# Mutating a minibinder against SecB

The surface this binder covers on SecB, a preprotein translocase subunit from Eubacteriales, combines largely hydrophobic helices with a strand and neighbouring loops. The binder has 63 residues and meets this surface with two helices and the loop between them.

Target sequence: MISLPVIPLLPDLQKRRINEMNPQDKDIRSVLSIKHFIFNSITFERIGFRNDSQELPTSFSVNVEKQGENNYIVTLDVNVEKKGEFKTDISISGYCEIDDNHPQLDTILRVNAPAILFPYVRAQLSLLTAQPEMSPIVLPVVNFQKIYEHSKENAAEN

Starting binder: HELTEEERKQLLMIIDIELNNLEKSIDDFKSGKINMPPGAFADVVEGLLEWLEESVQIFLDSV

All structures and outcomes here are model predictions, so experiments might show different effects on binding.

At the start, M13, I17 and N21 in binder helix 1 cover a patch including SecB V31, L32, I108 and I116. The binder's I34 and M36, in the loop, rest against SecB Y120. In helix 2, V44 and L48 meet SecB P119, W51 meets SecB A115, and E50 forms a salt bridge with SecB R122.

Target residues are labelled SecB, and all others belong to the binder. Each variant is made from, and compared with, the best design so far, called the baseline.

## L12->E

Q: What happens when L12 in helix 1 becomes a charged glutamate?

A: The modelled interface improves greatly, and this variant becomes the baseline. Neither side chain keeps a steady contact with the target, but the binder shifts. E18 gains a hydrogen bond to SecB N112, N21 to the backbone of SecB L32, and K24 to the backbone of SecB K35, while M13 leaves SecB V31. The new bonds may account for the gain, though the contacts do not explain the shift.

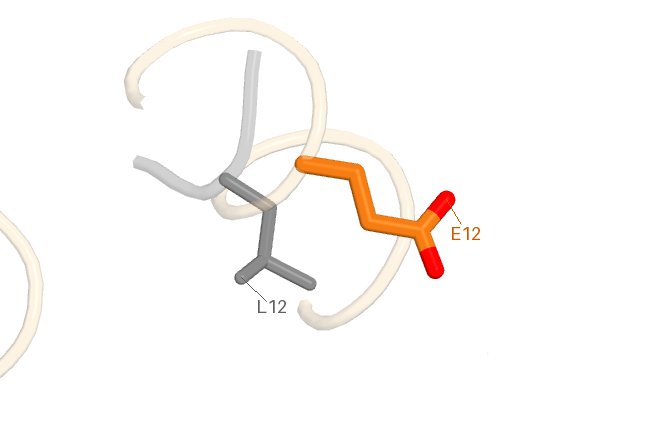
L12->E, old side chain in gray and new in orange; target residues, blue in close-ups, are too distant to appear here. These views use one predicted model apiece and draw its polar contacts as dashes; the description keeps to bonds found in a majority of the models.

## W51->Q

Q: Can glutamine replace the bulky W51 in helix 2?

A: On this baseline, the mutation is predicted to destabilize the complex severely. Tryptophan lies against SecB V111 and A115, whereas glutamine hydrogen-bonds to SecB S126 and the backbone of SecB I137. The binder moves, and Q10, E18 and N21 lose their bonds to SecB Q104, N112 and L32. The new contacts seem to come at the expense of helix 1.

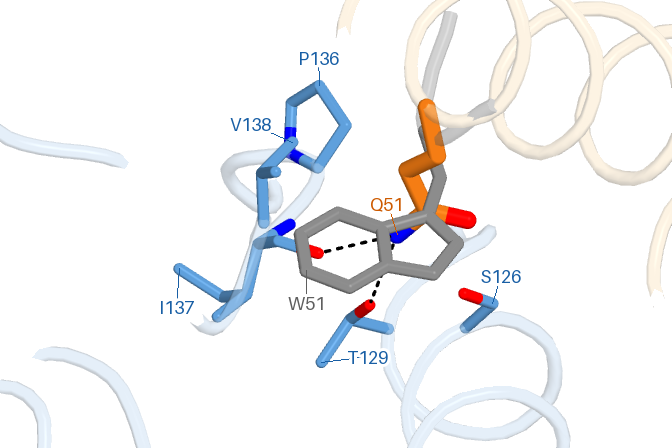
W51->Q near SecB S126, I137 and V138, with the old binder laid onto the new pose.

## I17->A, E18->K, E50->K

Q: Suppose I17 shrinks to alanine while E18 and E50 become lysines?

A: The variant is far less likely to bind, by the model, which cannot place it reliably. In the baseline, I17 sits among SecB V31, L32 and I108, E18 bonds to SecB N112, and E50 pairs with SecB R122. Alanine would fill less space and K50 could repel the arginine, but the effects cannot be separated.

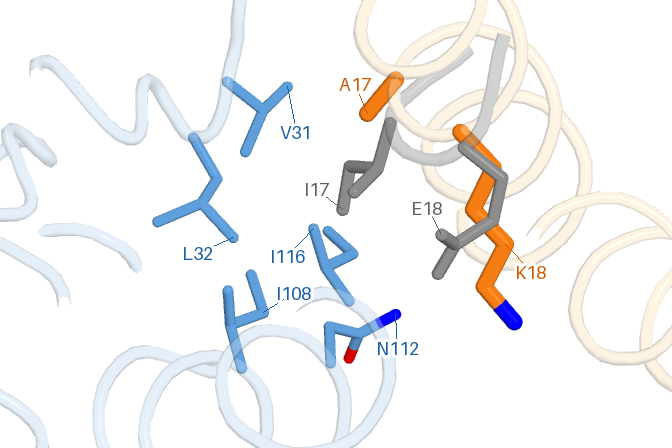
I17->A and E18->K overlaid on the baseline pose, near SecB V31, L32, I108 and N112.

## G47->S

Q: How does serine fare in place of G47 in helix 2?

A: The modelled interface deteriorates. Glycine only grazes SecB P119 and R122, and serine presses against both. Meanwhile N21 loses its bond to the SecB L32 backbone, and L48 parts from SecB I116. Even a small side chain may wedge the surfaces apart here.

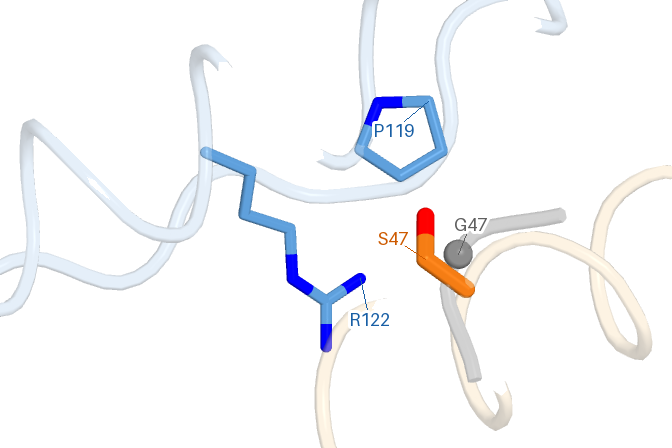
G47->S beside SecB P119 and R122.

## E18->D, F41->L, E50->I

Q: What about aspartate at 18 in helix 1, with leucine at 41 and isoleucine at 50 in helix 2?

A: Together they are predicted to destabilize the complex strongly, leaving no dependable pose. Aspartate may be too short to reach SecB N112, and isoleucine cannot form a salt bridge with SecB R122. F41 only brushes SecB Y120 in the baseline, though its replacement could also contribute.

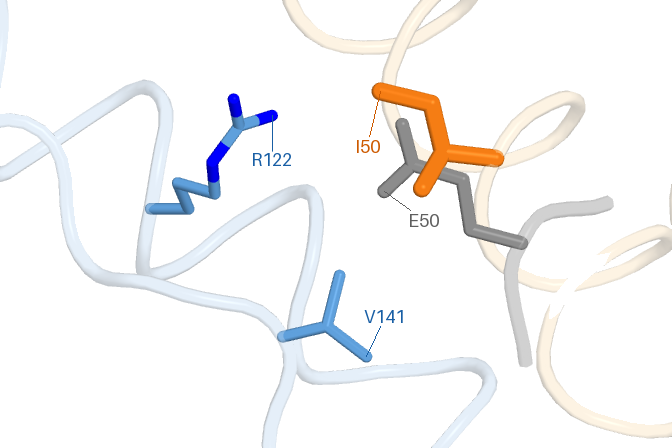
E50->I with SecB R122 and V141.

## Q10->E, E18->F, G47->L

Q: What follows if Q10 becomes glutamate, E18 phenylalanine and G47 leucine?

A: Binding becomes much less likely, by the model, and the binder's position is uncertain. Q10->E changes the group that bonds to SecB Q104, and E18->F removes the one that bonds to SecB N112. Leucine may also crowd SecB P119 and R122, as the serine result suggests.

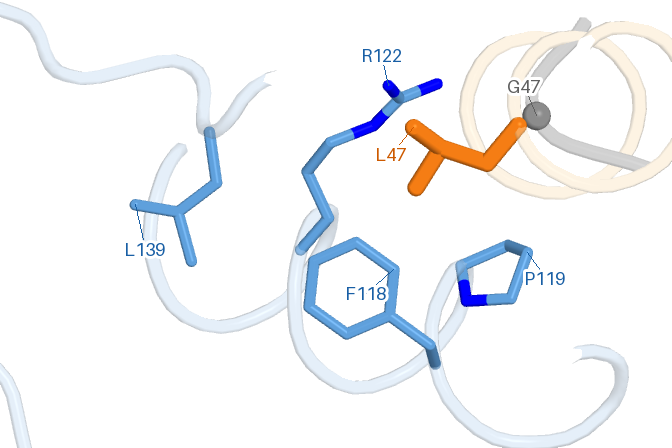
G47->L overlaid on the baseline pose, near SecB F118, P119 and R122.

## I17->A, L48->K, I58->Q

Q: Can the hydrophobic I17, L48 and I58 give way to alanine, lysine and glutamine?

A: The modelled interface deteriorates sharply, with no trustworthy arrangement. In the baseline, I17 covers the patch around SecB L32, L48 meets SecB I116 and P119, and I58 meets SecB Q145. Lost packing at 17 or a buried charge at 48 could be responsible, but neither is isolated.

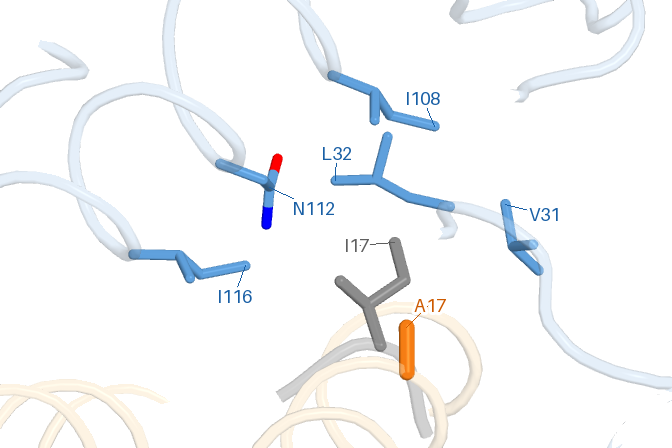
I17->A overlaid on the baseline pose, among SecB V31, L32 and I108.

## E23->L, K24->Q, F41->Y

Q: What do leucine at 23 and glutamine at 24 in helix 1 do alongside tyrosine at 41?

A: They make the variant far less likely to bind, by the model, and its placement is unresolved. E23 has no lasting target contact and F41 just skims SecB Y120, but K24 hydrogen-bonds to the backbone of SecB I34 and K35. Disturbing that link to the strand is one plausible cause.

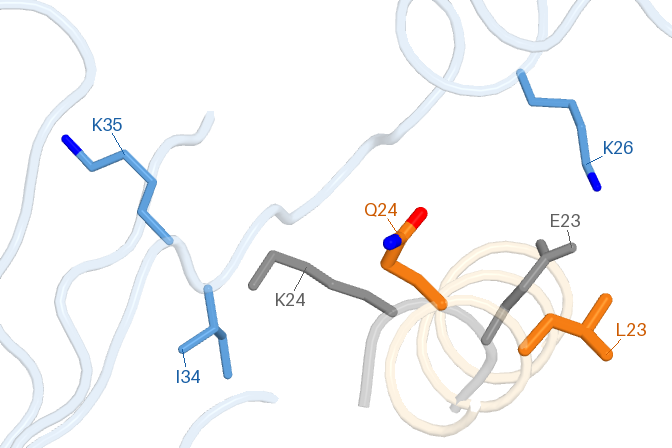
K24->Q and E23->L overlaid on the baseline pose, near SecB K26, I34 and K35.

## D16->N

Q: What if D16 in helix 1 keeps its shape but loses its charge, as asparagine?

A: This is predicted to destabilize the complex greatly, and no reliable pose emerges. D16 makes only glancing contact with SecB R29. Attraction between their opposite charges may matter, but so light a contact does not explain the size of the loss.

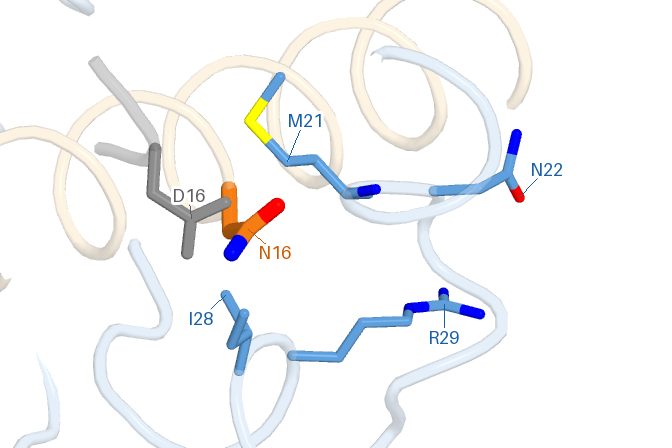
D16->N with SecB M21, N22, I28 and R29.

## V44->N

Q: Does asparagine suit the place of V44 in helix 2?

A: The modelled interface deteriorates badly, and the binder cannot be placed with confidence. Valine nestles against the rings of SecB P119 and Y120. An amide there would probably give up its bonds to water without finding good replacements.

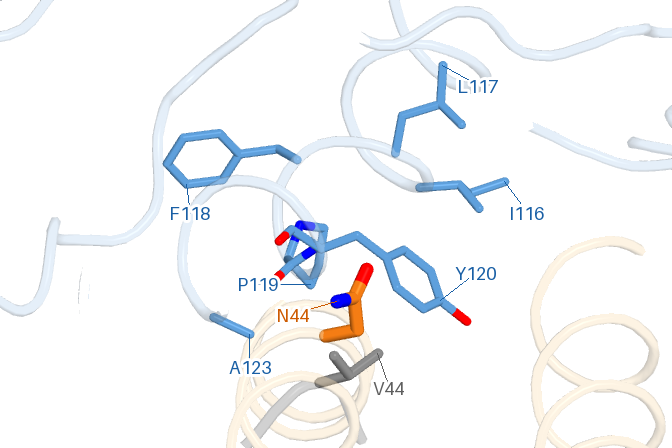
V44->N overlaid on the baseline pose, near SecB P119, Y120 and A123.

## D43->Q

Q: And if neighbouring D43 becomes a neutral glutamine?

A: The modelled interface is essentially unchanged in quality, and the baseline stays. Aspartate lightly touches SecB R122, while glutamine brushes SecB R122, A123 and S126. M13 also regains SecB V31. The charge at 43 appears dispensable.

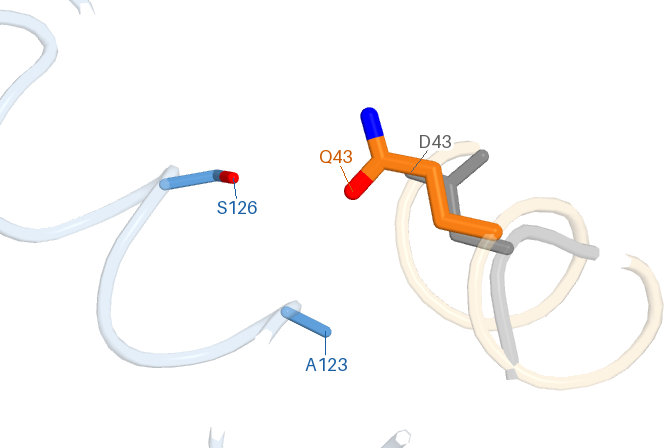
D43->Q beside SecB A123 and S126.

## I17->L, I34->Q, G47->Y

Q: What comes of leucine at 17, glutamine at loop position 34 and tyrosine at 47?

A: By the model, this variant is much less likely to bind, and it has no settled pose. Leucine reshapes the side chain facing SecB L32 and I108, glutamine puts a polar group where I34 meets SecB F37 and Y120, and tyrosine may not fit beside SecB P119. Any of these could contribute.

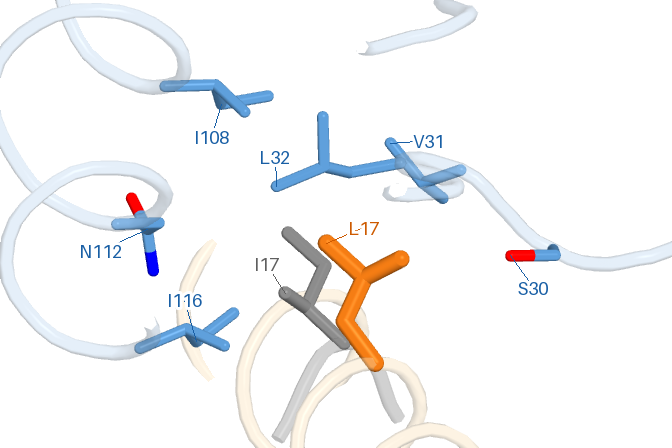
I17->L overlaid on the baseline pose, among SecB V31, L32 and I108.

## M13->I, A40->G, E46->S

Q: How does isoleucine at 13 in helix 1 combine with glycine at 40 and serine at 46 in helix 2?

A: The set is predicted to destabilize the complex substantially. M13 lies against SecB Q104 and I108, whereas isoleucine only grazes SecB Q104. Glycine loses alanine's light contact with SecB A123 and L127, and position 46 still skims SecB R122. Both I17 and N21 lose their contact with SecB L32, suggesting that helix 1 is less well seated.

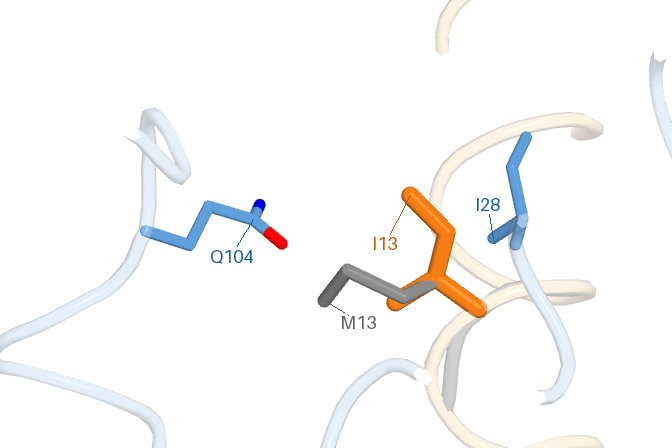
M13->I near SecB I28 and Q104, with the old binder laid onto the new pose.

## G47->R

Q: What does arginine do in place of G47?

A: The modelled interface deteriorates steeply, leaving the pose in doubt. A long, positive side chain probably crowds SecB P119 and repels SecB R122, both of which glycine only just reaches.

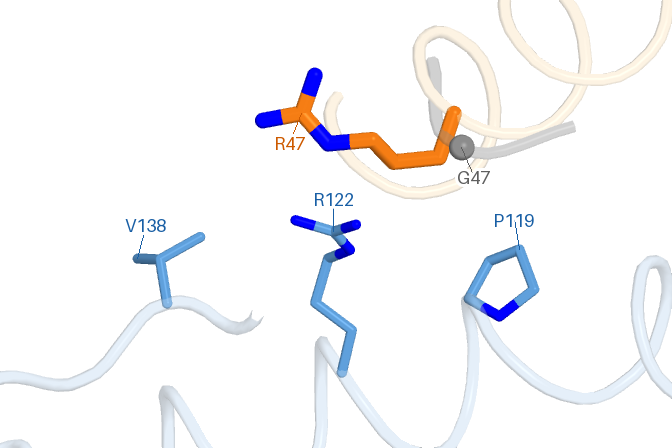
G47->R with SecB P119, R122 and V138.

## A40->F, D43->S, L48->F

Q: Suppose helix 2 takes phenylalanines at 40 and 48 and serine at 43?

A: Binding is far less likely, by the model. F40 rests on SecB A123 and Q124, S43 brushes SecB A123, and F48 keeps leucine's partners, SecB I116 and P119. Elsewhere, M36 gains SecB F37 and W51 trades SecB V111 for SecB V141, but K24 and I34 lose their packing against SecB K35 and Y120, respectively. The added bulk may disturb the surrounding fit.

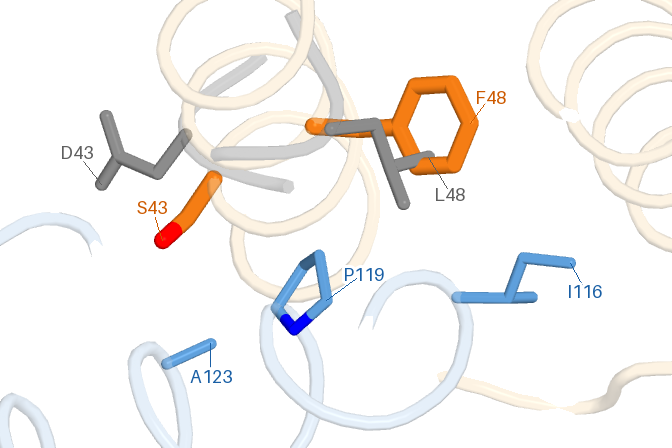
L48->F and D43->S with SecB I116, P119 and A123.

## E23->D, G47->I, L48->V

Q: What about aspartate at 23, with branched isoleucine and valine at 47 and 48?

A: These mutations are predicted to destabilize the complex heavily, and no clear pose is found. E23 has no steady target partner, so suspicion falls on helix 2. Isoleucine may collide with SecB P119, and both branched residues are less suited to a helix than leucine is.

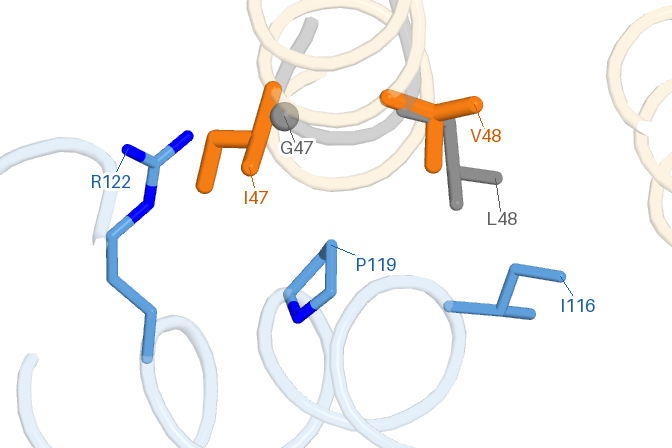
G47->I and L48->V overlaid on the baseline pose, near SecB I116, P119 and R122.

## E50->M

Q: Can methionine, similar in length but uncharged, stand in for E50?

A: The modelled interface deteriorates greatly, and the binder's placement becomes unreliable. Methionine cannot keep the salt bridge to SecB R122. Because this mutation comes alone, it is the clearest hint that the charge pair matters.

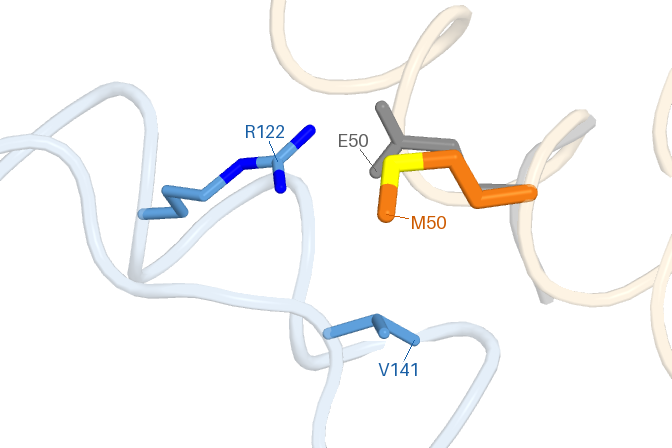
E50->M overlaid on the baseline pose, beside SecB R122 and V141.

## N20->D, L48->S, W51->Q

Q: What happens with aspartate at 20 in helix 1, serine at 48 and glutamine at 51?

A: The combination is predicted to stabilize the complex greatly, and it becomes the baseline. D20 settles against SecB S30, which asparagine only brushes. S48 gives up leucine's contact with SecB I116 and just grazes SecB P119. Q51 exchanges tryptophan's partners, SecB V111 and A115, for SecB F118, P119 and V141, and hydrogen-bonds to the SecB V142 backbone.

Elsewhere, M13 regains SecB V31, the D43 backbone bonds to SecB R122, and N21 bonds to the SecB I34 backbone. K24 loses its own bond there and its packing against SecB K35.

W51->Q alone gives a large predicted loss, so its companions evidently matter. Perhaps the smaller residue at 48 lets glutamine settle differently, but no variant separates that from N20->D.

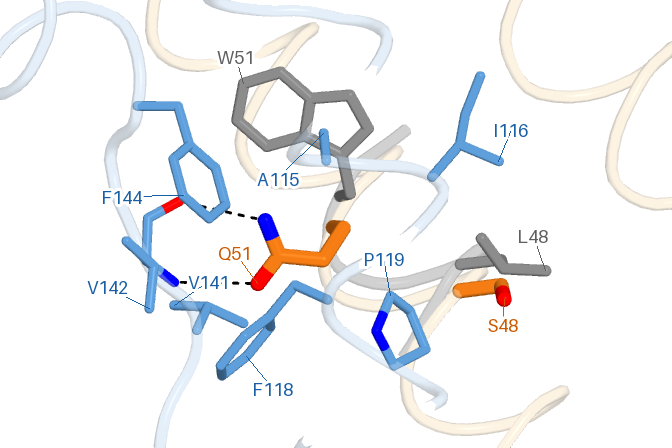
W51->Q and L48->S with SecB F118, P119, V141 and V142.

## N21->L, V44->P, E54->N

Q: How does this baseline respond to leucine at 21, proline at 44 and asparagine at 54?

A: It becomes far less likely to bind, by the model, with no convincing pose. Leucine cannot make N21's hydrogen bonds to the backbone of SecB L32 and I34. Proline may distort helix 2 at SecB P119 and Y120, and asparagine shortens the side chain touching SecB V141. Their separate shares are unknown.

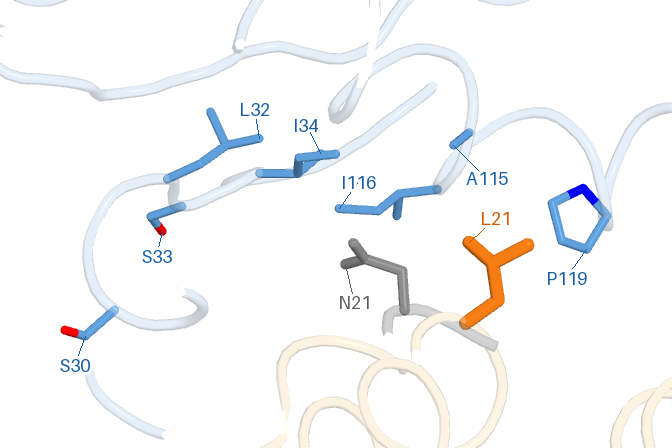
N21->L near SecB L32, S33, I34 and I116.

## The resulting design

The best design overall carries L12->E, N20->D, L48->S and W51->Q. Its modelled interface is greatly improved over the start and is predicted with confidence.

Final binder: HELTEEERKQLEMIIDIELDNLEKSIDDFKSGKINMPPGAFADVVEGSLEQLEESVQIFLDSV

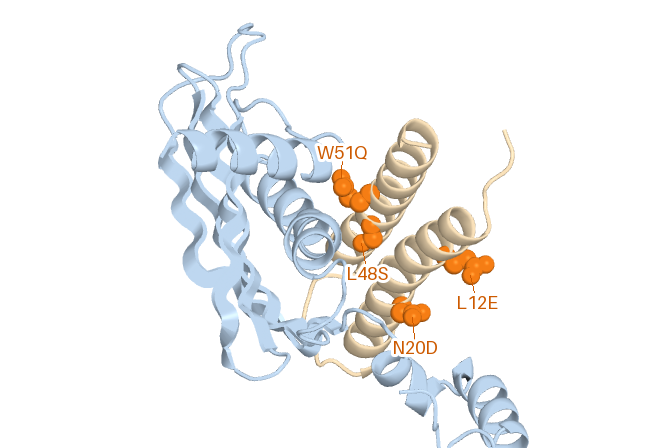
The final complex, with SecB pale blue, the binder pale orange and side chains that differ from the start as orange spheres.

## What SecB wants from a binder

Along helix 1, the predictions favor hydrophobic M13 and I17 over SecB V31, L32 and I108, flanked by polar side chains. Q10 and E18 bond to SecB Q104 and N112, N21 and K24 to the target backbone, and S25 to SecB Y120. Acidic residues are favored at 12 and 16, despite little direct contact.

In the loop and helix 2, the favored design keeps nonpolar I34, M36 and V44 around SecB Y120, glycine at 47 beside SecB P119, and glutamate at 50 opposite SecB R122. Glutamine at 51, reaching the SecB V142 backbone, is favored in the company of S48 and D20. Position 43 tolerates glutamine.

The predictions argue against adding a side chain at 47, putting a polar amide at 44, removing the charge at 16 or 50, and making W51->Q alone. They also caution against local contacts gained at the cost of helix 1's hold on the SecB L32 backbone.